The target is a site-specific integrase from Nocardia.

Target sequence: MPVDHVYLTHDQVADLAAEVSKHSEIVMLLAYSGLRWGEMAALRPRDVNLRRRRIHIVRSASKVNSRTVIGTPKTWELRSVAIPAEVAELLAPVVTAQRDPVGLLWSRPDGTPIRPPTTTHWFTKAVGRRISASVPLDEDGEPDGPPTFPRVTAHQLRHTAASLMIASGAHVKTIQRQLGHKTATMTLDNYGHLFDDDLDGVADRMGVGFRAAAARCAQNGPTQPNLRVVGA

Starting binder sequence: RRKKMTRAEYDRLIEEAAEEAKREFRARHGISPDEDDDYADQESSDEQMALFWPKLDEIQDAYVASASSSDDDDQ

Backbone model:
Amino acid sequence: MPVDHVYLTHDQVADLAAEVSKHSEIVMLLAYSGLRWGEMAALRPRDVNLRRRRIHIVRSASKVNSRTVIGTPKTWELRSVAIPAEVAELLAPVVTAQRDPVGLLWSRPDGTPIRPPTTTHWFTKAVGRRISASVPLDEDGEPDGPPTFPRVTAHQLRHTAASLMIASGAHVKTIQRQLGHKTATMTLDNYGHLFDDDLDGVADRMGVGFRAAAARCAQNGPTQPNLRVVGA
Amino acid sequence: RRKKMTRAEYDRLIEEAAEEAKREFRARHGISPDEDDDYADQESSDEQMALFWPKLDEIQDAYVASASSSDDDDQ
């Protein structure tokens, strides 16, 4: 059975990023890279190649008992992710402000990684404000229906990343590598329903190739023998 | 006579619901009110949001319902 995830549009990501009181670059990074929060929270300047627009995922922050611990992810989660140039531009001041190449890009005052959102977190408050702002109003300014901005969590921004990659033409294997899924089956189980089911379109595109090859042969003719397979 | 819910009251109730969900989560896990402890994993974040979303639903329903109030006799 397909999993029903929350997917933000490009415009909704931008609206959320503009709404947050801080760290709009984190919202954009999560939505356009598919990083898990713990992977983002463990990032150092040395893990980010702004010129090549790559982020190297080699560490992740997680909770052990009541403490945040940075550890090594599983082998299939070790990866290089690509980011758009626009996201690299947003990250540049954060990366350059951290003078220690092994210091965290973002940290709490005590130097530990920033933690995933709770209900009172700046991310969650911004989602709440976007939901409120999206309540349609009638001509008298009264609410006229349900809000149109979806309830999204920070971890669900990787579902948005998957959706935006599919809409941009990414192959399932590309998405698997970007998200760090152990198998392509995991990617298909989560997002397979988002791929275009267009049998006629596929056949038409195959026909374009067929006609181009036929035209080339008709003009310049192969010197190869004519072989024909005939039913018995 | 029922009073229409303003946008400001709707927003305030959302913030109160977020605080209530936080208190419920902390009570479930034995976290003292004195601890400055935002748990740093995805599971605790998801659990807190699961406490919050139903409260948000109730507030949203009340907001819409107050606008369609049948106070027409008093208008």
């Amino acid at each position: 059975m397909p999993v029903d995830h929350v997917y933000l549009t490009h415009d909704q990501v931008a609206d959320l990023a503009a709404e947050v009181s801080k760290h709009s670059e984190i919202v954009m990074l999560l939505a356009y890279s598919g990083l898990r929060w713990g992977e983002m929270a463990a990032l150092r300047p040395r893990d980010v190649n702004l010129r090549r627009r790559r982020i190297h995922i080699v560490r992740s922050a997680s909770k052990v008992n009541s403490r945040t611990v940075i550890g090594t992810p599983k082998t299939w989660e070790l990866r290089s992710v690509a980011i758009p140039a626009e996201v690299a531009e947003l990250l540049a001041p954060v990366v350059t402000a951290q003078r220690d190449p092994v210091g965290l890009l973002w940290s709490r005052p005590d130097g530990t990684p920033i933690r995933p959102p709770t209900t009172t977190h700046w991310f969650t408050k911004a989602v709440g404000r976007r939901i409120s702002a999206s309540v349609p109003l009638d001509e008298d300014g009264e609410p006229d229906g349900p809000p149109t901005f979806p309830r999204v969590t920070a971890h669900q921004l990787r579902h948005t990343a998957a959706s935006l990659m599919i809409a941009s033409g990414a192959h399932v294997k590309t998405i698997q590598r970007q998200l760090g899924h152990k198998t392509a089956t995991m990617t298909l189980d989560n997002y397979g329903h988002l791929f275009d089911d267009d049998l006629d379109g596929v056949a038409d595109r195959m026909g374009v190739g067929f006609r181009a090859a036929a035209a080339r042969c008709a003009q310049n003719g192969p010197t190869q023998p004519n072989l024909r397979v005939v039913g018995a | 006579r029922r009073k229409k819910m303003t946008r400001a009251e709707y927003d305030r109730l959302i913030e109160e619901a977020a605080e209530e969900a936080k208190r419920e989560f902390r009570a479930r896990h034995g976290i003292s009110p004195d601890e400055d402890d935002d748990y740093a994993d995805q599971e605790s974040s998801d659990e807190q949001m699961a406490l919050f979303w139903p409260k948000l639903d109730e507030i949203q329903d009340a907001y819409v319902a107050s606008a369609s109030s049948s106070d027409d006799d008093d208008q």

Every structure and outcome described here is a computational prediction, not a measurement.

## Variant 1

Problem: Binder loop residue D36 grazes target R108, while F52 and A67 in helix 2 rest against target T119 and P143. Does D36W/F52M/A67I improve the starting design?

Solution: It is strongly disfavored by the calculation. W36 only brushes target R115, M52 reaches T119 and T124, and I67 shifts to G145. Binder K4 loses its salt bridge to target E142, and binder R7 a hydrogen bond to target S132, losses the new packing may not offset. The starting design remains the incumbent, the best so far.

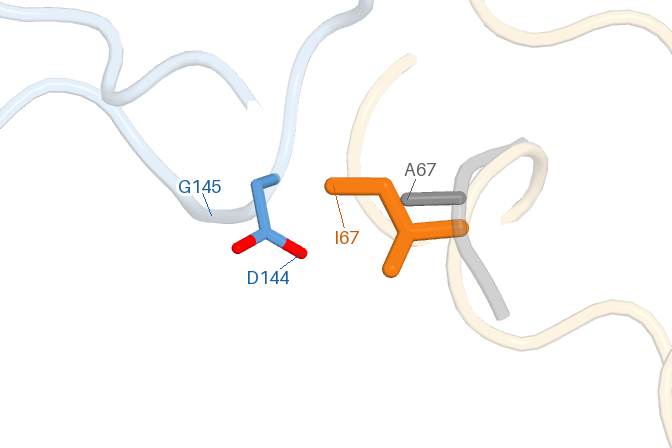
A67I beside target D144 and G145, with the old binder laid onto the new pose (old side chain gray, new orange, target blue). In every panel, a dashed line is a polar contact in that particular model; only those that persist from model to model count as bonds in the text.

## Variant 2

Problem: Binder R7, in helix 1, hydrogen-bonds to target S132. In helix 2, Q42 touches target H155, and Y63 touches target V135 and P143. How does R7Y/Q42N/Y63W fare?

Solution: The calculation heavily disfavors it. N42 and W63 keep the same partners, but Y7 merely leans on target S132, and binder D11 also loses its bond to that serine. Weaker polar anchoring is a plausible cause.

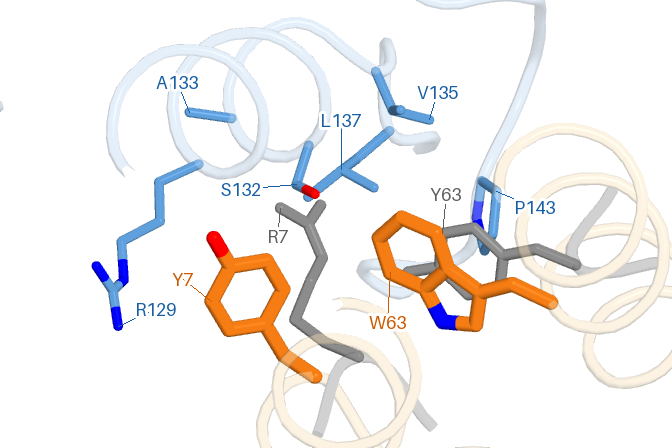
R7Y and Y63W near target S132, V135 and P143.

## Variant 3

Problem: In the binder loop, Y39 contacts target K63 and S66, and D41 also meets K63. What follows from Y39R/D41E?

Solution: This pair is strongly disfavored, and no reliable pose emerges. Arginine near the target's lysine could be repelled, but there are no trustworthy contacts to test that idea.

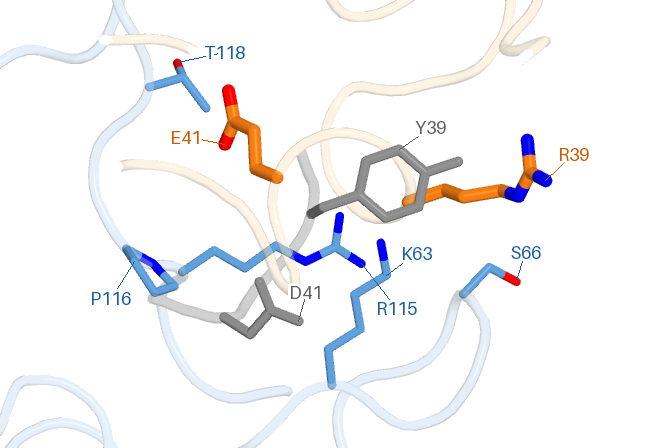
Y39R and D41E laid onto the earlier pose, near target K63, S66 and R115.

## Variant 4

Problem: Binder Y10, in helix 1, touches target S132 and V135. Loop residue D38 bonds through its backbone to target R115, and F52 lies against target T119. Is Y10F/D38E/F52Y a gain?

Solution: Yes, it is favored by the calculation and becomes the incumbent. F10 keeps only target S132, E38 retains the backbone bond, and Y52 covers target T124 as well as T119. Binder I14 also settles against target G128. Broader packing may help, though no replacement can be credited alone.

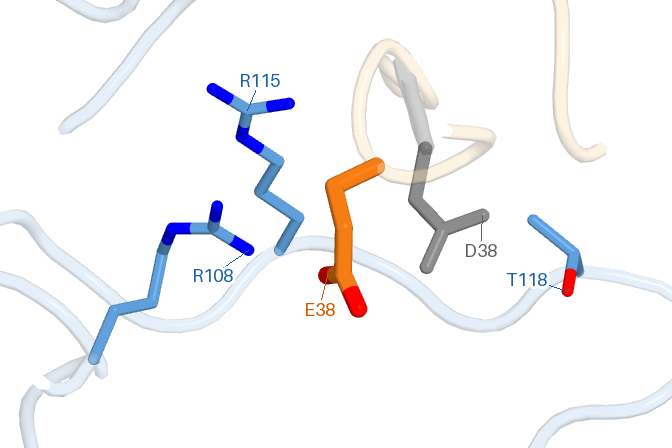
D38E with target R108, R115 and T118.

## Variant 5

Problem: Binder E38 holds its backbone bond to target R115, and Q60 in helix 2 meets target P147. What does E38D/Q60T do?

Solution: The calculation favors it, so both replacements carry forward. The restored D38 only skims target R108, R115 and H121, while T60 stays on P147. Binder D57 adds packing against target R151, but I14 leaves target G128. These contacts do not clearly explain the gain.

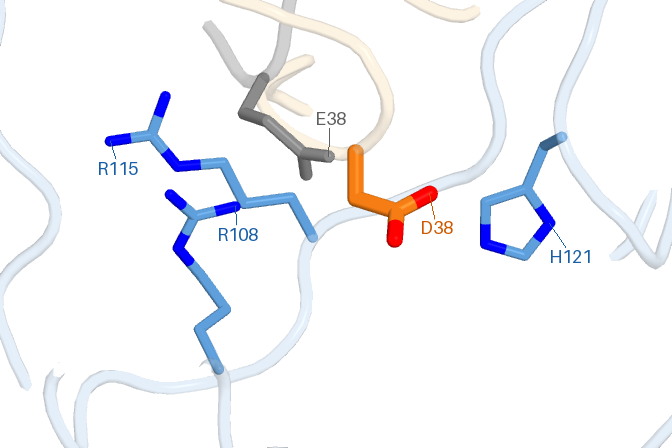
E38D among target R108, R115 and H121.

## Variant 6

Problem: In helix 1, binder F10 touches target S132 and K22 touches target T120. Loop residue A40 hardly reaches target R115, P116 and T118. How does F10Y/K22E/A40V compare?

Solution: This variant is favored and takes over as incumbent. Y10 stays on target S132, E22 hydrogen-bonds to T120, and V40 nestles against R115, P116 and T118. Binder D38 gains salt bridges to target R108 and R115, and binder Q48 bonds to the backbone of target T119. Valine plausibly fills space that alanine left open, while glutamate can accept a bond from the threonine hydroxyl.

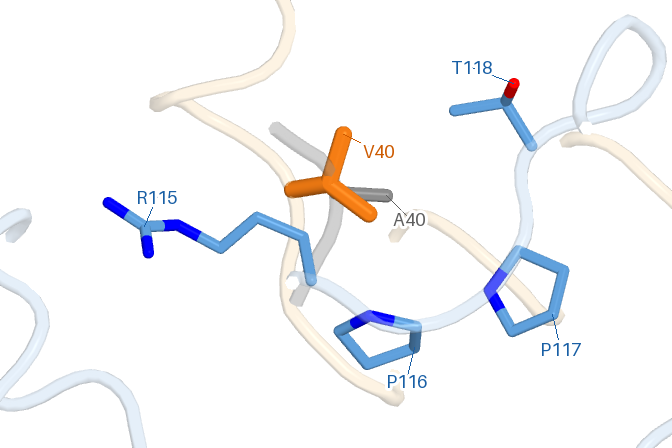
A40V against target R115, P116, P117 and T118.

## Variant 7

Problem: Binder D11, in helix 1, hydrogen-bonds to target S132, whereas D61 in helix 2 has no lasting partner. Does reversing both charges with D11R/D61K matter?

Solution: The calculation shows no real preference, and the incumbent stays. R11 also bonds to target S132, and K61 remains unengaged. Binder R7 trades a bond to S132 for one to the backbone of target A133, so the polar network appears able to rearrange.

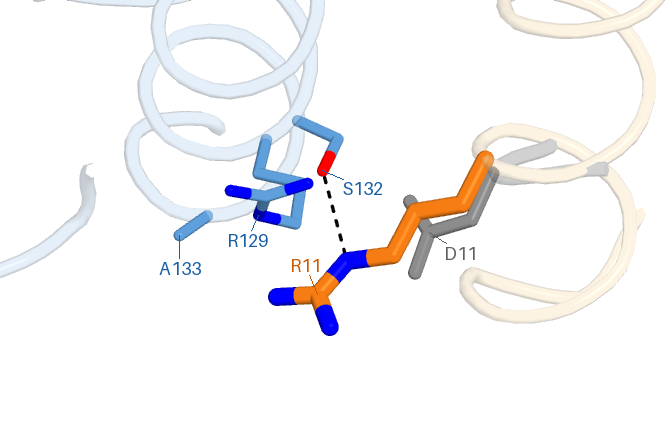
D11R near target R129, S132 and A133.

## Variant 8

Problem: Binder D11 bonds to target S132. In helix 2, Q48 touches target T118 and bonds to the T119 backbone, while Y52 covers T119 and T124. What comes of D11R/Q48L/Y52F?

Solution: It comes out level with the incumbent, which is kept. R11 lies against target S132 and the like-charged R129. L48 exchanges a hydrogen bond for packing against target T118 and T119, and F52 keeps the tyrosine's partners, suggesting that the hydroxyl is dispensable here.

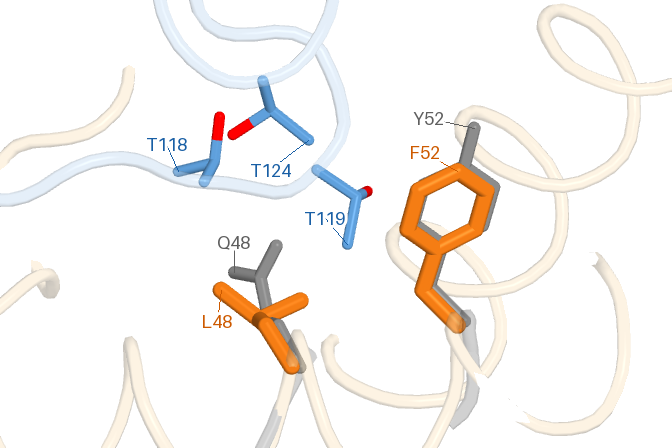
Q48L and Y52F beside target T118, T119 and T124.

## Variant 9

Problem: Binder E22 bonds to target T120, Q48 engages T118 and T119, and M49 in helix 2 spans T119, T124 and T153. How is E22R/Q48L/M49Q received?

Solution: It is disfavored by a wide margin. R22 touches target T120 without the bond, L48 packs as in the previous variant, and Q49 retains only T153. Binder D36 and D38 lose their salt bridges to target R108. Leucine has already been tolerated, so suspicion falls on the lost methionine packing, the charge reversal at 22, or both.

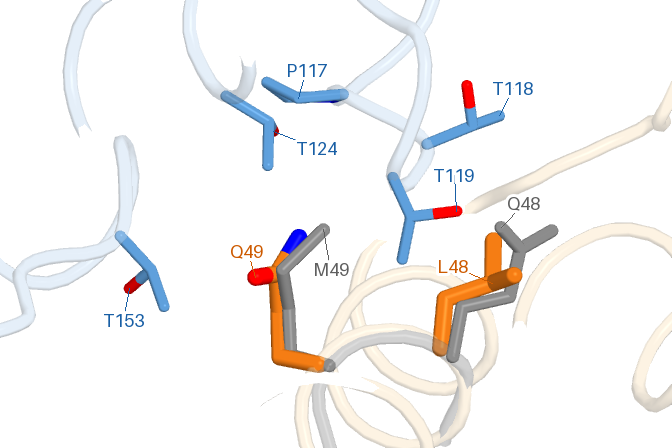
M49Q and Q48L near target T118, T119, T124 and T153.

## Variant 10

Problem: Binder A18, in helix 1, touches target T119 and bonds to it through the backbone. D11 bonds to target S132, and Y52 covers T119 and T124. Where does D11R/A18G/Y52F land?

Solution: Neither favored nor disfavored, it leaves the incumbent in place. R11 turns to target R129, and F52 holds the same threonines. G18 gives up packing but keeps the backbone bond, which needs no side chain and may be what matters there.

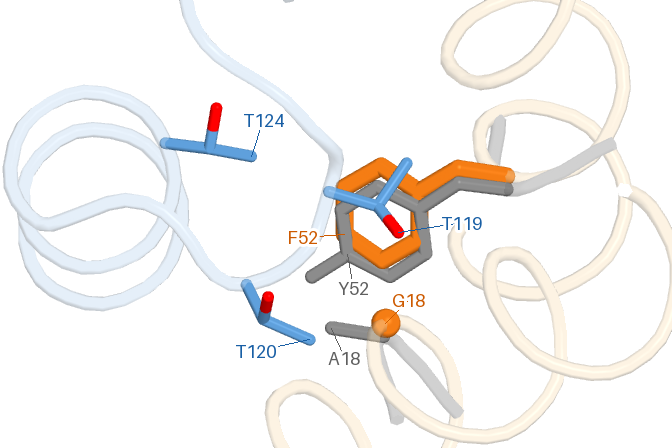
Y52F and A18G around target T119, T120 and T124.

## Variant 11

Problem: Binder D11 and E22 hydrogen-bond to target S132 and T120, respectively, and Y52 rests on T119 and T124. What happens with D11S/E22D/Y52P?

Solution: The calculation strongly disfavors it and finds no dependable pose. Proline lacks the amide hydrogen a helix needs and may distort helix 2, though the shorter side chains at 11 and 22 could also contribute.

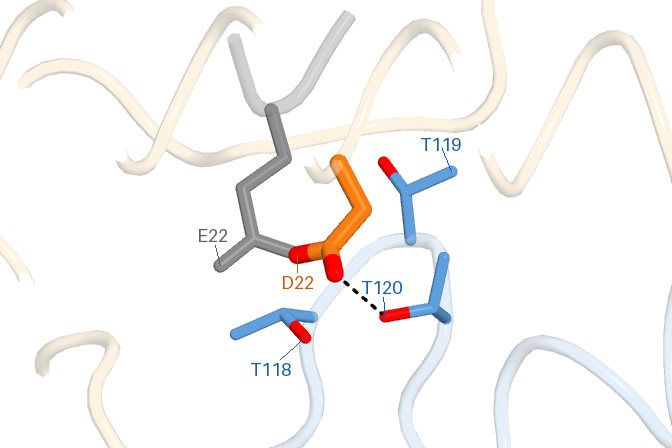
E22D with target T118, T119 and T120.

## Variant 12

Problem: Binder A18 and Q48 both hydrogen-bond to target T119, with A18 also resting on it and Q48 on T118. Does A18G/Q48L change the picture?

Solution: The outcome is essentially unchanged, and the incumbent holds. G18 preserves the backbone bond, while L48 lies across target T118 and T119. Leucine's packing may make up for glutamine's lost bond.

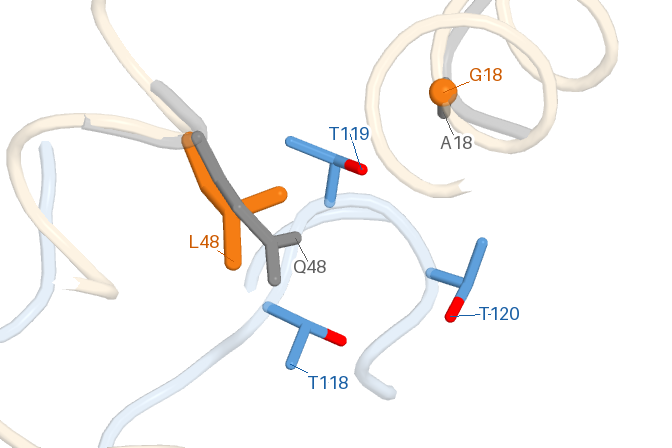
Q48L and A18G beside target T118, T119 and T120.

## Variant 13

Problem: Binder A18 sits on target T119, while I59 and D61 in helix 2 make no persistent target contact. What is the effect of A18G/I59A/D61K?

Solution: The calculation is indifferent, so nothing carries forward. G18 again bonds to target T119, and A59 and K61 stay clear of the target, probably explaining their tolerance. New bonds from binder E22 and Q48 to T119 may offset losses such as binder D36's salt bridge to target R108.

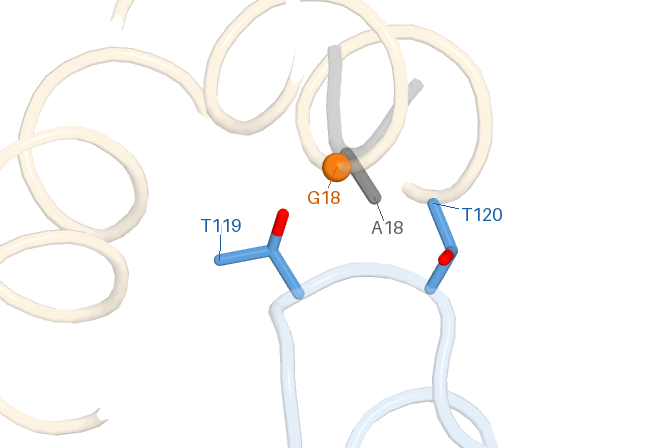
A18G next to target T119 and T120.

## Variant 14

Problem: In helix 1, binder I14 lies against target G128 and E22 bonds to target T120. Binder Q48 engages target T118 and T119. How does I14D/E22D/Q48I do?

Solution: It is sharply disfavored by the calculation. I48 contacts target T118 and T119, but D14 scarcely meets G128, and D22 loses T120 and only grazes T119. Binder A21, W53 and L56 also lose packing. A charge in place of isoleucine and a shorter acid at 22 plausibly loosen the fit.

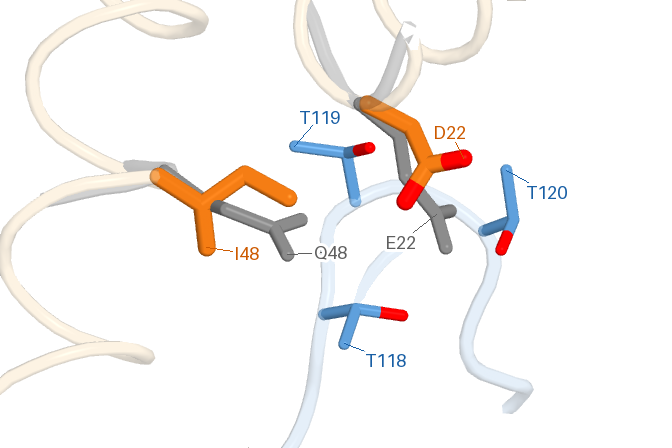
Q48I and E22D near target T118, T119 and T120.

## Variant 15

Problem: Binder D11 bonds to target S132, and Q48 touches target T118 and bonds to the T119 backbone. What does D11R/Q48L bring?

Solution: The calculation rates it on a par with the incumbent, which stands. R11 only brushes target R129 and S132, and L48 again covers T118 and T119. Binder R7 loses a bond to target S132 while Y10 gains target V135, apparently an even trade.

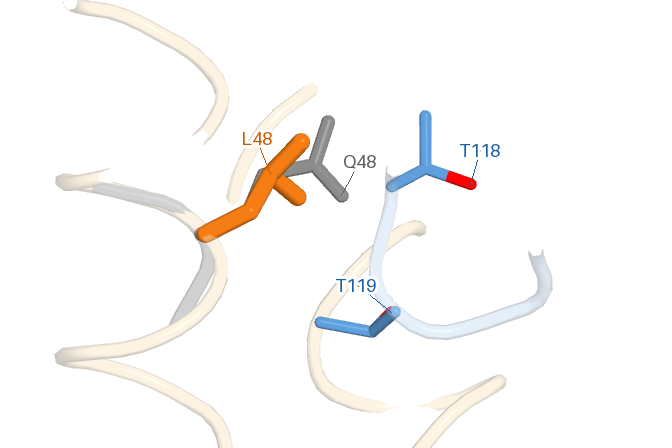
Q48L against target T118 and T119.

## What the predictions favor

The best design is variant 6, which is strongly favored over the start and has a confidently predicted interface. Its net replacements are K22E/A40V/F52Y/Q60T.

Final binder sequence: RRKKMTRAEYDRLIEEAAEEAEREFRARHGISPDEDDDYVDQESSDEQMALYWPKLDEITDAYVASASSSDDDDQ

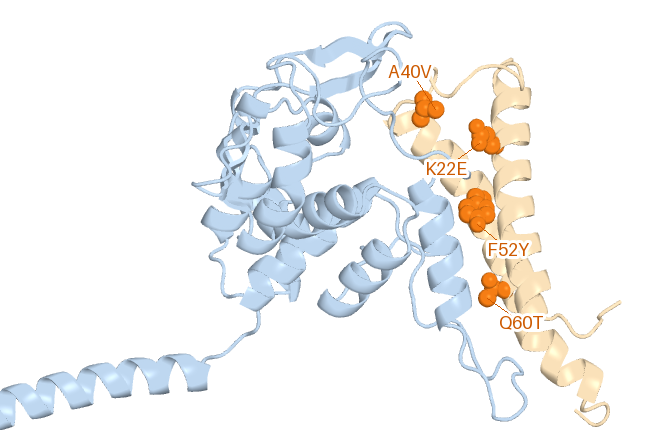
The final complex, with the target pale blue, the binder pale orange and side chains that differ from the start as orange spheres.

The modelled interface centers on target T118, T119, T120 and T124. Against these, the predictions favor binder methionine at 49, an aromatic ring at 52, glutamate at 22, alanine or glycine at 18, and glutamine or leucine at 48. In the binder loop, they favor valine at 40 against target R115 and P116, and aspartates at 36 to 38 facing target R108 and R115.

Further out, binder K4 and D57 supply charges complementary to target E142 and R151, R7 bonds to target S132, and hydrophobic I14 covers target G128. Binder positions 11, 59 and 61 appear permissive.

The changes to avoid are proline within helix 2, aspartate at 14, arginine or aspartate at 22, glutamine at 49, arginine at 39, and aromatics in place of R7 or D36. Each appeared only alongside other replacements, so these warnings remain inferences from disfavored combinations.